# Side-chain replacements in a minibinder against a YlbF family regulator

Target, a YlbF family regulator: MNKVEIALNALTTELANDKRVVEFKKVKALIESDAYLKNAEARLKELQRLMTQNAFNEEKHNEYKREYLRLKNNYETHPYLINYNSLLSEIEDLLYSLKTVIE

Starting binder: RKDRRGFSSRLLRLAQDVIRAAYEEAERRALDADEDDDDRDDRRRRRKTRDKATDRILFRLRKFLEKFLD

All structures here, and the binding outcomes drawn from them, were computed rather than measured.

## K to P at position 2, L to K at position 69

In the prediction, this pair seemed binding-neutral, and the starting design remained the reference for comparison. Neither residue at position 2 held a steady target contact. Binder L69 had rested against target F24, whereas K69 met target L88 and formed a salt bridge with E92, without net benefit to the double mutant.

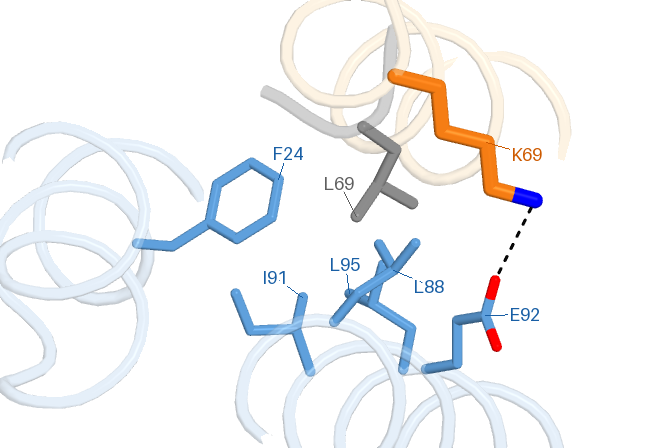
L to K at position 69, with the old side chain gray, the new one orange, and target residues including F24, L88 and E92 blue. Each close-up shows one of several predicted models, with close polar atoms joined by dashes; only those that persist from model to model count as bonds in the text.

## A to M at position 21

This mutant was predicted to bind far worse than the reference. A21, in the binder's first helix, had sat against target K3 and V4. With methionine the binder could not be placed reliably, suggesting too little room for a long side chain.

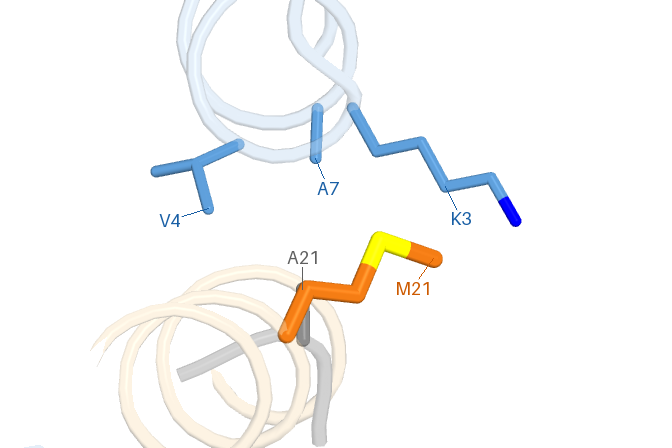
A to M at position 21, with target K3, V4 and A7.

## L to E at position 69

The result was a large loss in computed binding. Leucine had touched target F24, but glutamate gave no dependable bound arrangement. A negative charge probably suited neither that nonpolar surface nor nearby target E92.

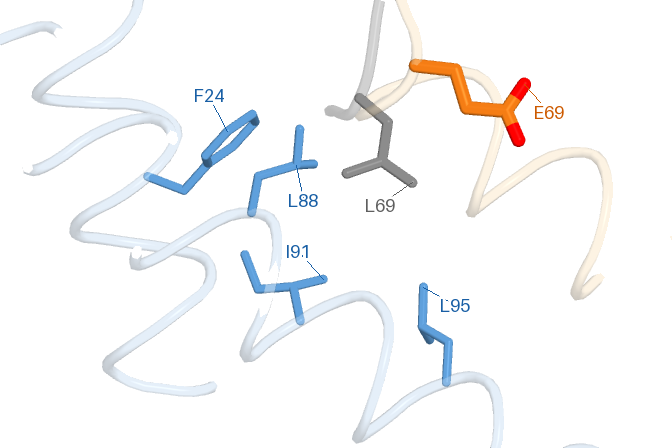
L to E at position 69, with target F24, L88, I91 and L95.

## L to I at position 61, F to Y at position 64

Introducing both left predicted binding about the same, and neither was kept. Binder L61 had contacted target L8 and L11, and binder F64 had covered target T12, L15 and A16. Both new side chains only grazed the target, though an added contact between binder L69 and target L88 may have compensated.

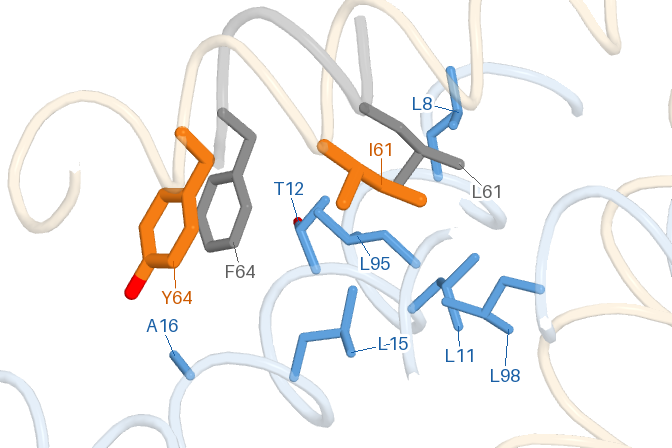
L to I at position 61 and F to Y at position 64, with target L8, L11, T12, L15 and A16.

## L to K at position 14

Lysine seemed to hurt modelled binding. Binder L14 had lain across target A10, L11 and E14, and the mutant's placement was uncertain. Any attraction to the target glutamate apparently could not replace leucine's nonpolar packing.

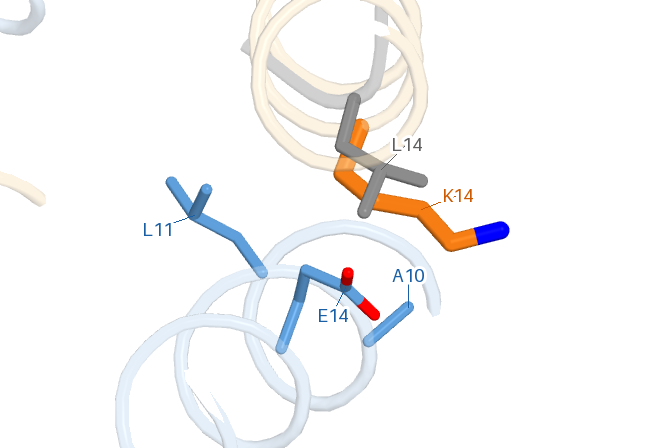
L to K at position 14, with target A10, L11 and E14.

## L to N at position 14

According to the prediction, this mutant bound far worse than the reference, again without a reliable placement. Asparagine is polar and lacks even lysine's long hydrocarbon stem, so both results pointed to a need for hydrophobic cover over target A10 and L11.

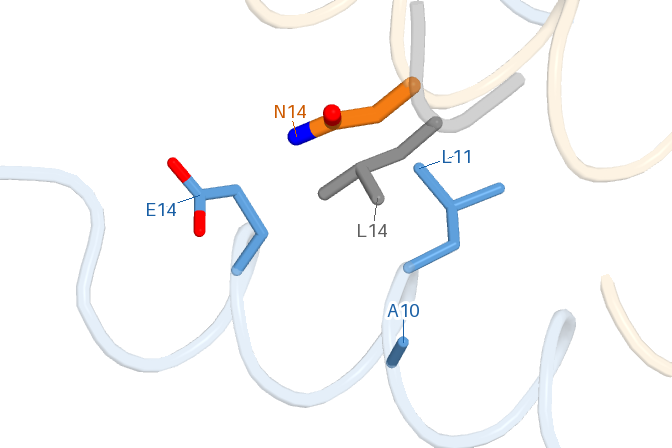
L to N at position 14, with target A10, L11 and E14.

## L to A at position 11

Computed binding showed a loss relative to the reference. Binder L11 had reached target E14, L15 and L94, whereas alanine yielded no convincing complex. A methyl group was probably too short to span that patch.

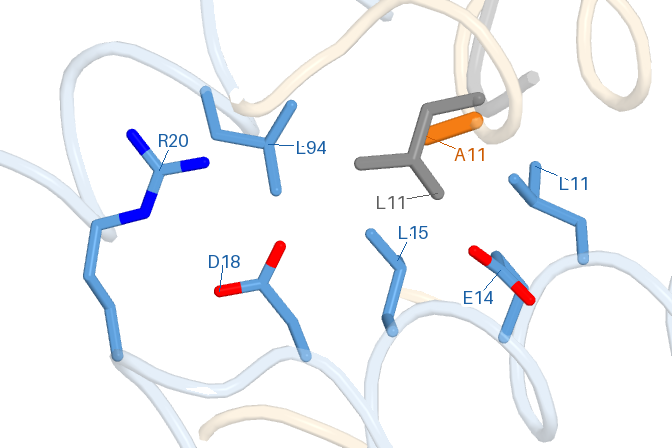
L to A at position 11, with target E14, L15 and L94.

## R to T at position 60, F to V at position 68

Introducing this pair raised predicted binding, and the mutant became the reference. In the binder's second helix, T60 kept arginine's contact with target L8, while V68 met target F24 in place of V21 and K25. Binder V18, L61 and F64 gained contacts with target L8, L98 and V21, respectively, although F64 left target T12. Smaller side chains may have let the helices settle better, but neither replacement could be credited alone.

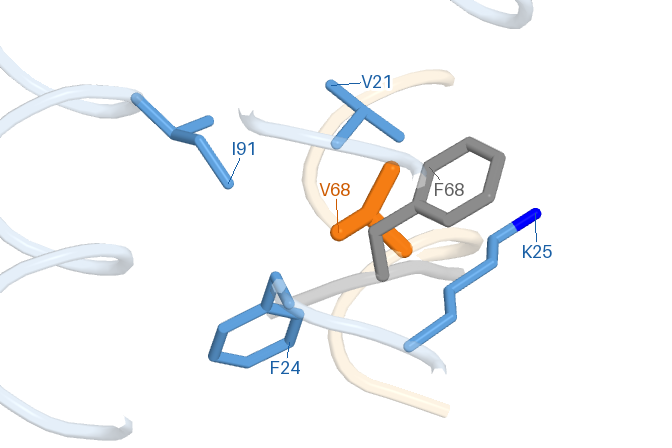
F to V at position 68, with target V21, F24 and K25.

## L to I at position 58

This replacement seemed to help modelled binding and was carried forward. Both side chains touched target K99 and E103. Nearby, binder R50 gained a hydrogen bond to the backbone of target I102 and binder T54 met target E103, while binder V18 and I19 lost some packing. Isoleucine branches closer to the backbone, which perhaps adjusted the fit against the target's C-terminus.

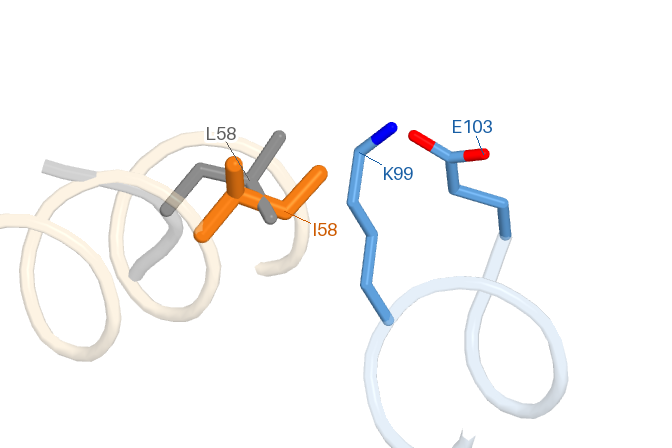
L to I at position 58, with target K99 and E103.

## R to T at position 10

The mutant was predicted to bind worse than the reference. Binder R10 had both leaned on target E14 and formed a salt bridge with it. Short, neutral threonine kept only the packing, suggesting that the charge pair mattered.

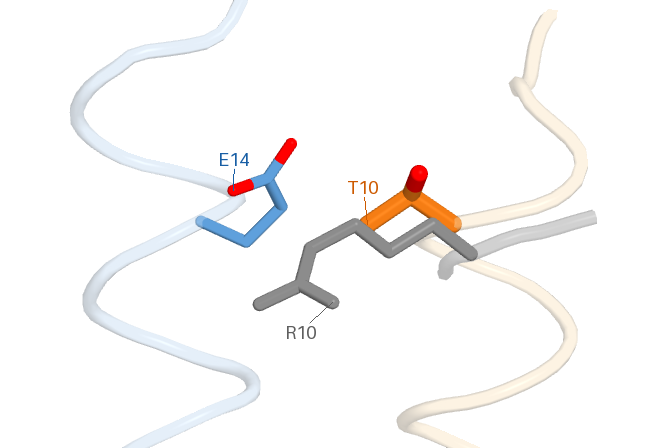
R to T at position 10, with target E14.

## F to Y at position 7, L to N at position 12

The computed result was rough parity with the reference, which was retained. The binder's loop residue F7 had covered target L94, S97, L98 and V101, whereas Y7 made a backbone hydrogen bond to target R20, a bond binder G6 lost. Binder N12 still touched target V101. New contacts from binder R5, L11 and Q16 may have offset the losses.

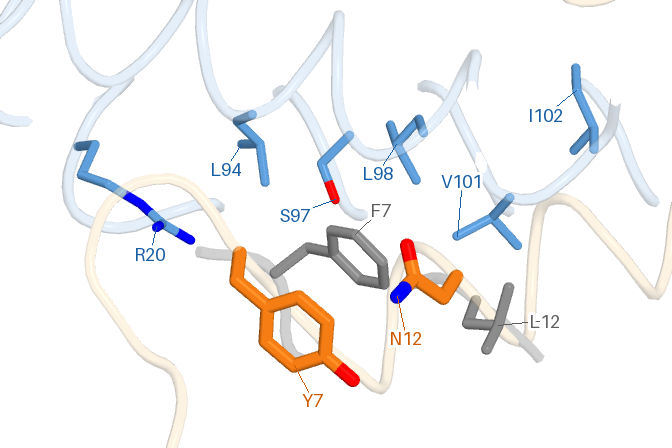
F to Y at position 7 and L to N at position 12, with target R20, L94, L98 and V101.

## F to M at position 64, L to V at position 65

Together these sharply lowered predicted binding. Binder F64 had engaged target L15, A16 and V21, but methionine reached only T12. At binder position 65, valine kept target L95 and lost E92. The binder shifted, losing its hydrogen bonds to target R20 and I102. Reduced hydrophobic bulk plausibly unseated it, though either replacement could have been responsible.

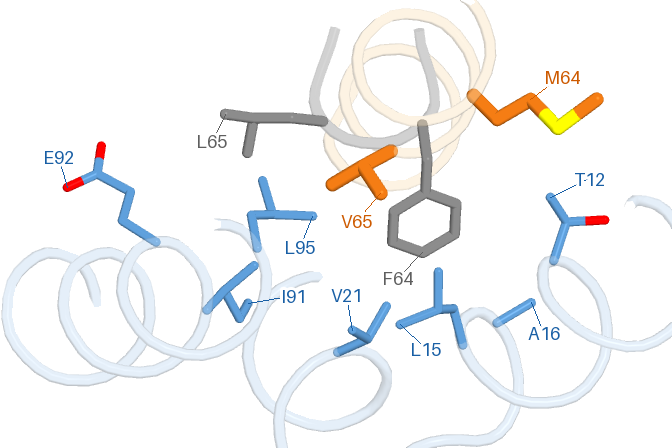
F to M at position 64 and L to V at position 65, with target T12, L15, V21 and L95.

## K to R at position 2, F to Y at position 64

This pair seemed to hurt modelled binding greatly. Position 2 still had no lasting target contact. Binder Y64 hydrogen-bonded to the backbone of target T12 and kept L15, but left A16 and V21. Its hydroxyl may have drawn the ring off that nonpolar patch. However, tyrosine had been tolerated alongside I61 in the starting design, so any penalty appeared to depend on context.

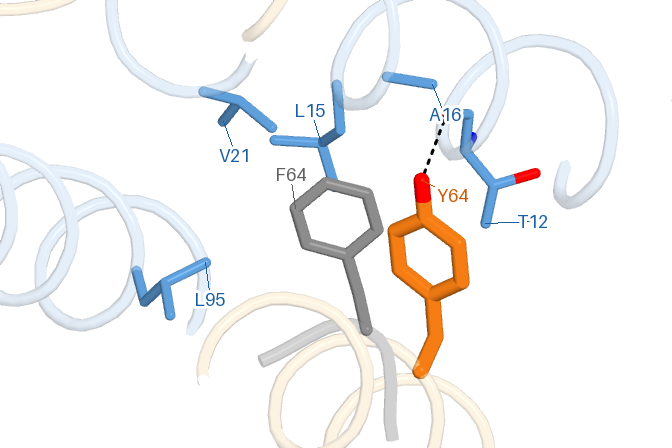
F to Y at position 64, with target T12, L15, A16 and V21.

## Q to L at position 16

According to the prediction, this mutant bound worse than the reference. Neither side chain touched the target consistently, so the contacts did not explain the loss.

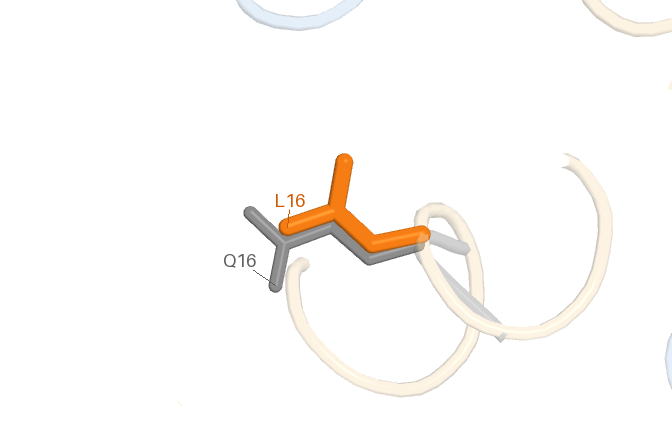
Q to L at position 16, with no target residue close enough to draw.

## I to K at position 57, L to E at position 69

The outcome was a large loss in expected binding. Binder I57 had contacted target I102, and binder L69 had met target F24 and L88. With charges at both nonpolar sites, no trustworthy complex emerged. Glutamate alone had been similarly damaging earlier, leaving the lysine's effect unknown.

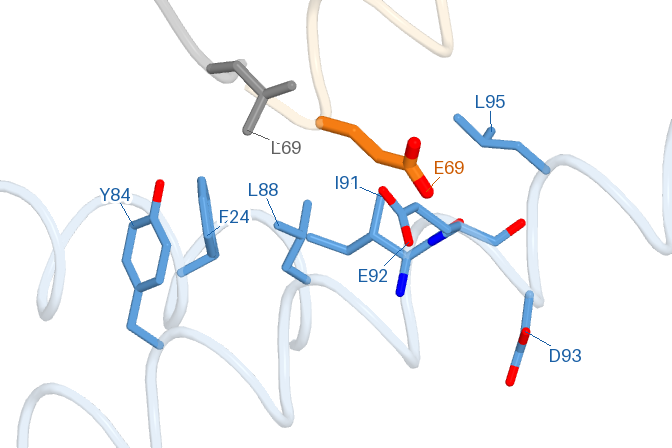
L to E at position 69, with the mutant laid onto the earlier design's pose beside target F24, L88 and E92.

## R to A at position 56, L to E at position 61

Introducing these greatly lowered computed binding. Binder R56 had only brushed target V4, E5 and L8, while binder L61 had rested on target L98. Neither new residue kept a steady contact, and the binder moved. The cost of burying glutamate was the likelier cause, though it was not tested alone.

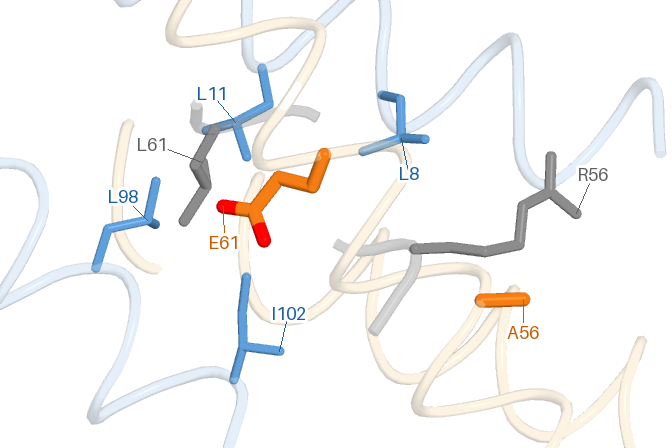
R to A at position 56 and L to E at position 61, with the old binder laid onto the new pose beside target L8, L11, L98 and I102.

## L to R at position 69

Arginine seemed to help predicted binding, and this mutant became the reference. Binder R69 gave up target F24, kept L88 and added a salt bridge with E92. A hydrocarbon stem with a positive tip apparently suited this site, consistent with the losses on glutamate. Lysine had made the same contacts without a gain, but in an earlier design and alongside P2, so the bridge alone did not guarantee improvement.

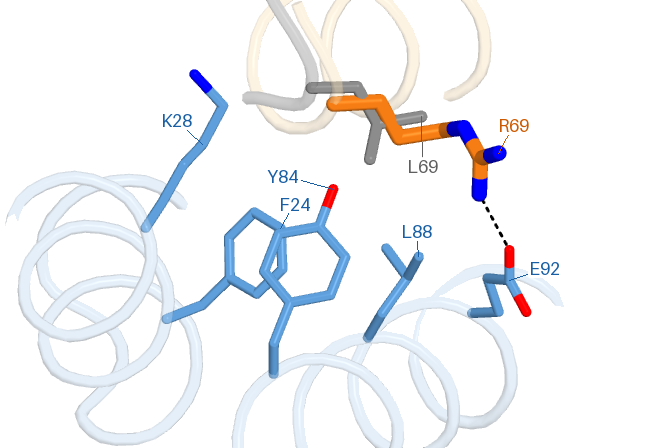
L to R at position 69, with target F24, L88 and E92.

## E to F at position 25

This mutant was predicted to bind worse than the reference. Binder E25 had skimmed target N2 and V4, whereas phenylalanine settled against target M1. Among other rearrangements, binder T54 lost target I102 and E103, which may have outweighed the new contact.

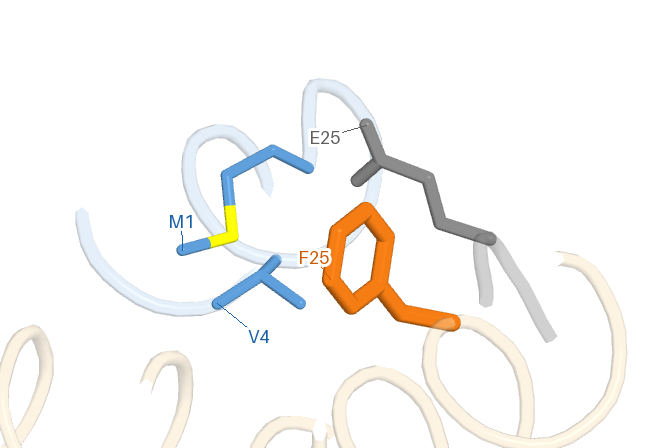
E to F at position 25, with the old binder laid onto the new pose beside target M1 and V4.

## T to Y at position 54

Modelled binding showed a large loss relative to the reference. Tyrosine kept threonine's contacts with target I102 and E103 and added hydrogen bonding to their backbone. However, binder F7, I58 and L61 lost target S97, E103 and K99, respectively, so accommodating the ring probably disturbed the wider fit.

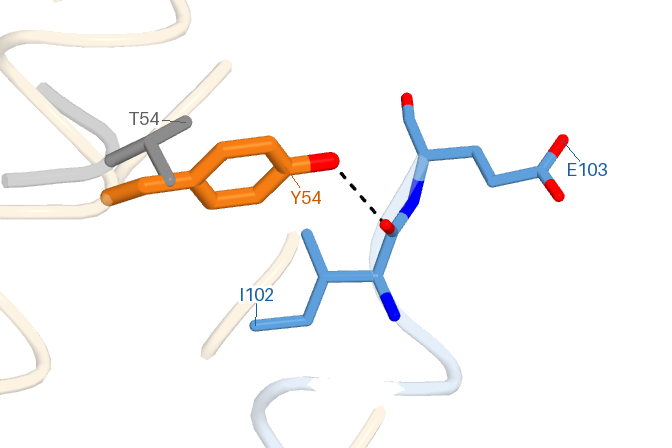
T to Y at position 54, with target I102 and E103.

## The final design

The best design carried L to I at position 58, R to T at position 60, F to V at position 68 and L to R at position 69, all in the second helix. It was predicted to bind far better than the start, with a confidently modelled interface.

Final binder: RKDRRGFSSRLLRLAQDVIRAAYEEAERRALDADEDDDDRDDRRRRRKTRDKATDRIIFTLRKFLEKVRD

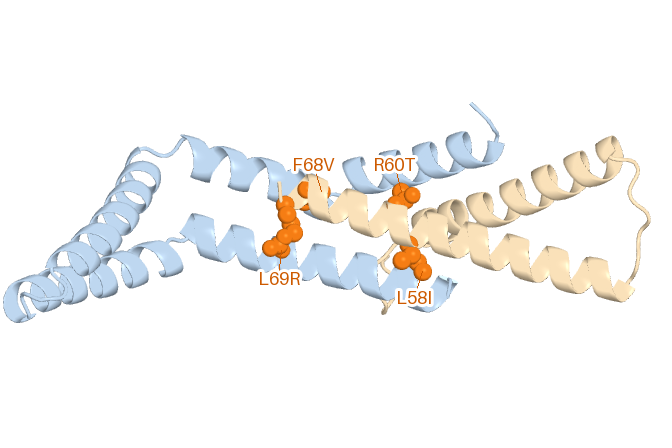
The final complex, with the target pale blue, the binder pale orange and side chains differing from the start as orange spheres.

## What the predictions favored

The predictions favored a hydrophobic core, with binder L11 and L14 against the target's A10 to L15 stretch, binder L61 on target L98, binder F64 on target L15, A16 and V21, and binder L65 on target L95. Around it they preferred compact side chains: alanine at binder position 21, threonine at 54, isoleucine at 58, and threonine at 60 together with valine at 68. Arginines at binder positions 10 and 69 complemented target E14 and E92.

They disfavored shortening binder L11, polar residues at position 14, bulk at 21 or 54, and negative charge at 69 and probably 61. Hydrophobic replacements at the peripheral positions 16 and 25 also fared worse, and a new hydrogen bond was no sign of progress when the surrounding packing suffered.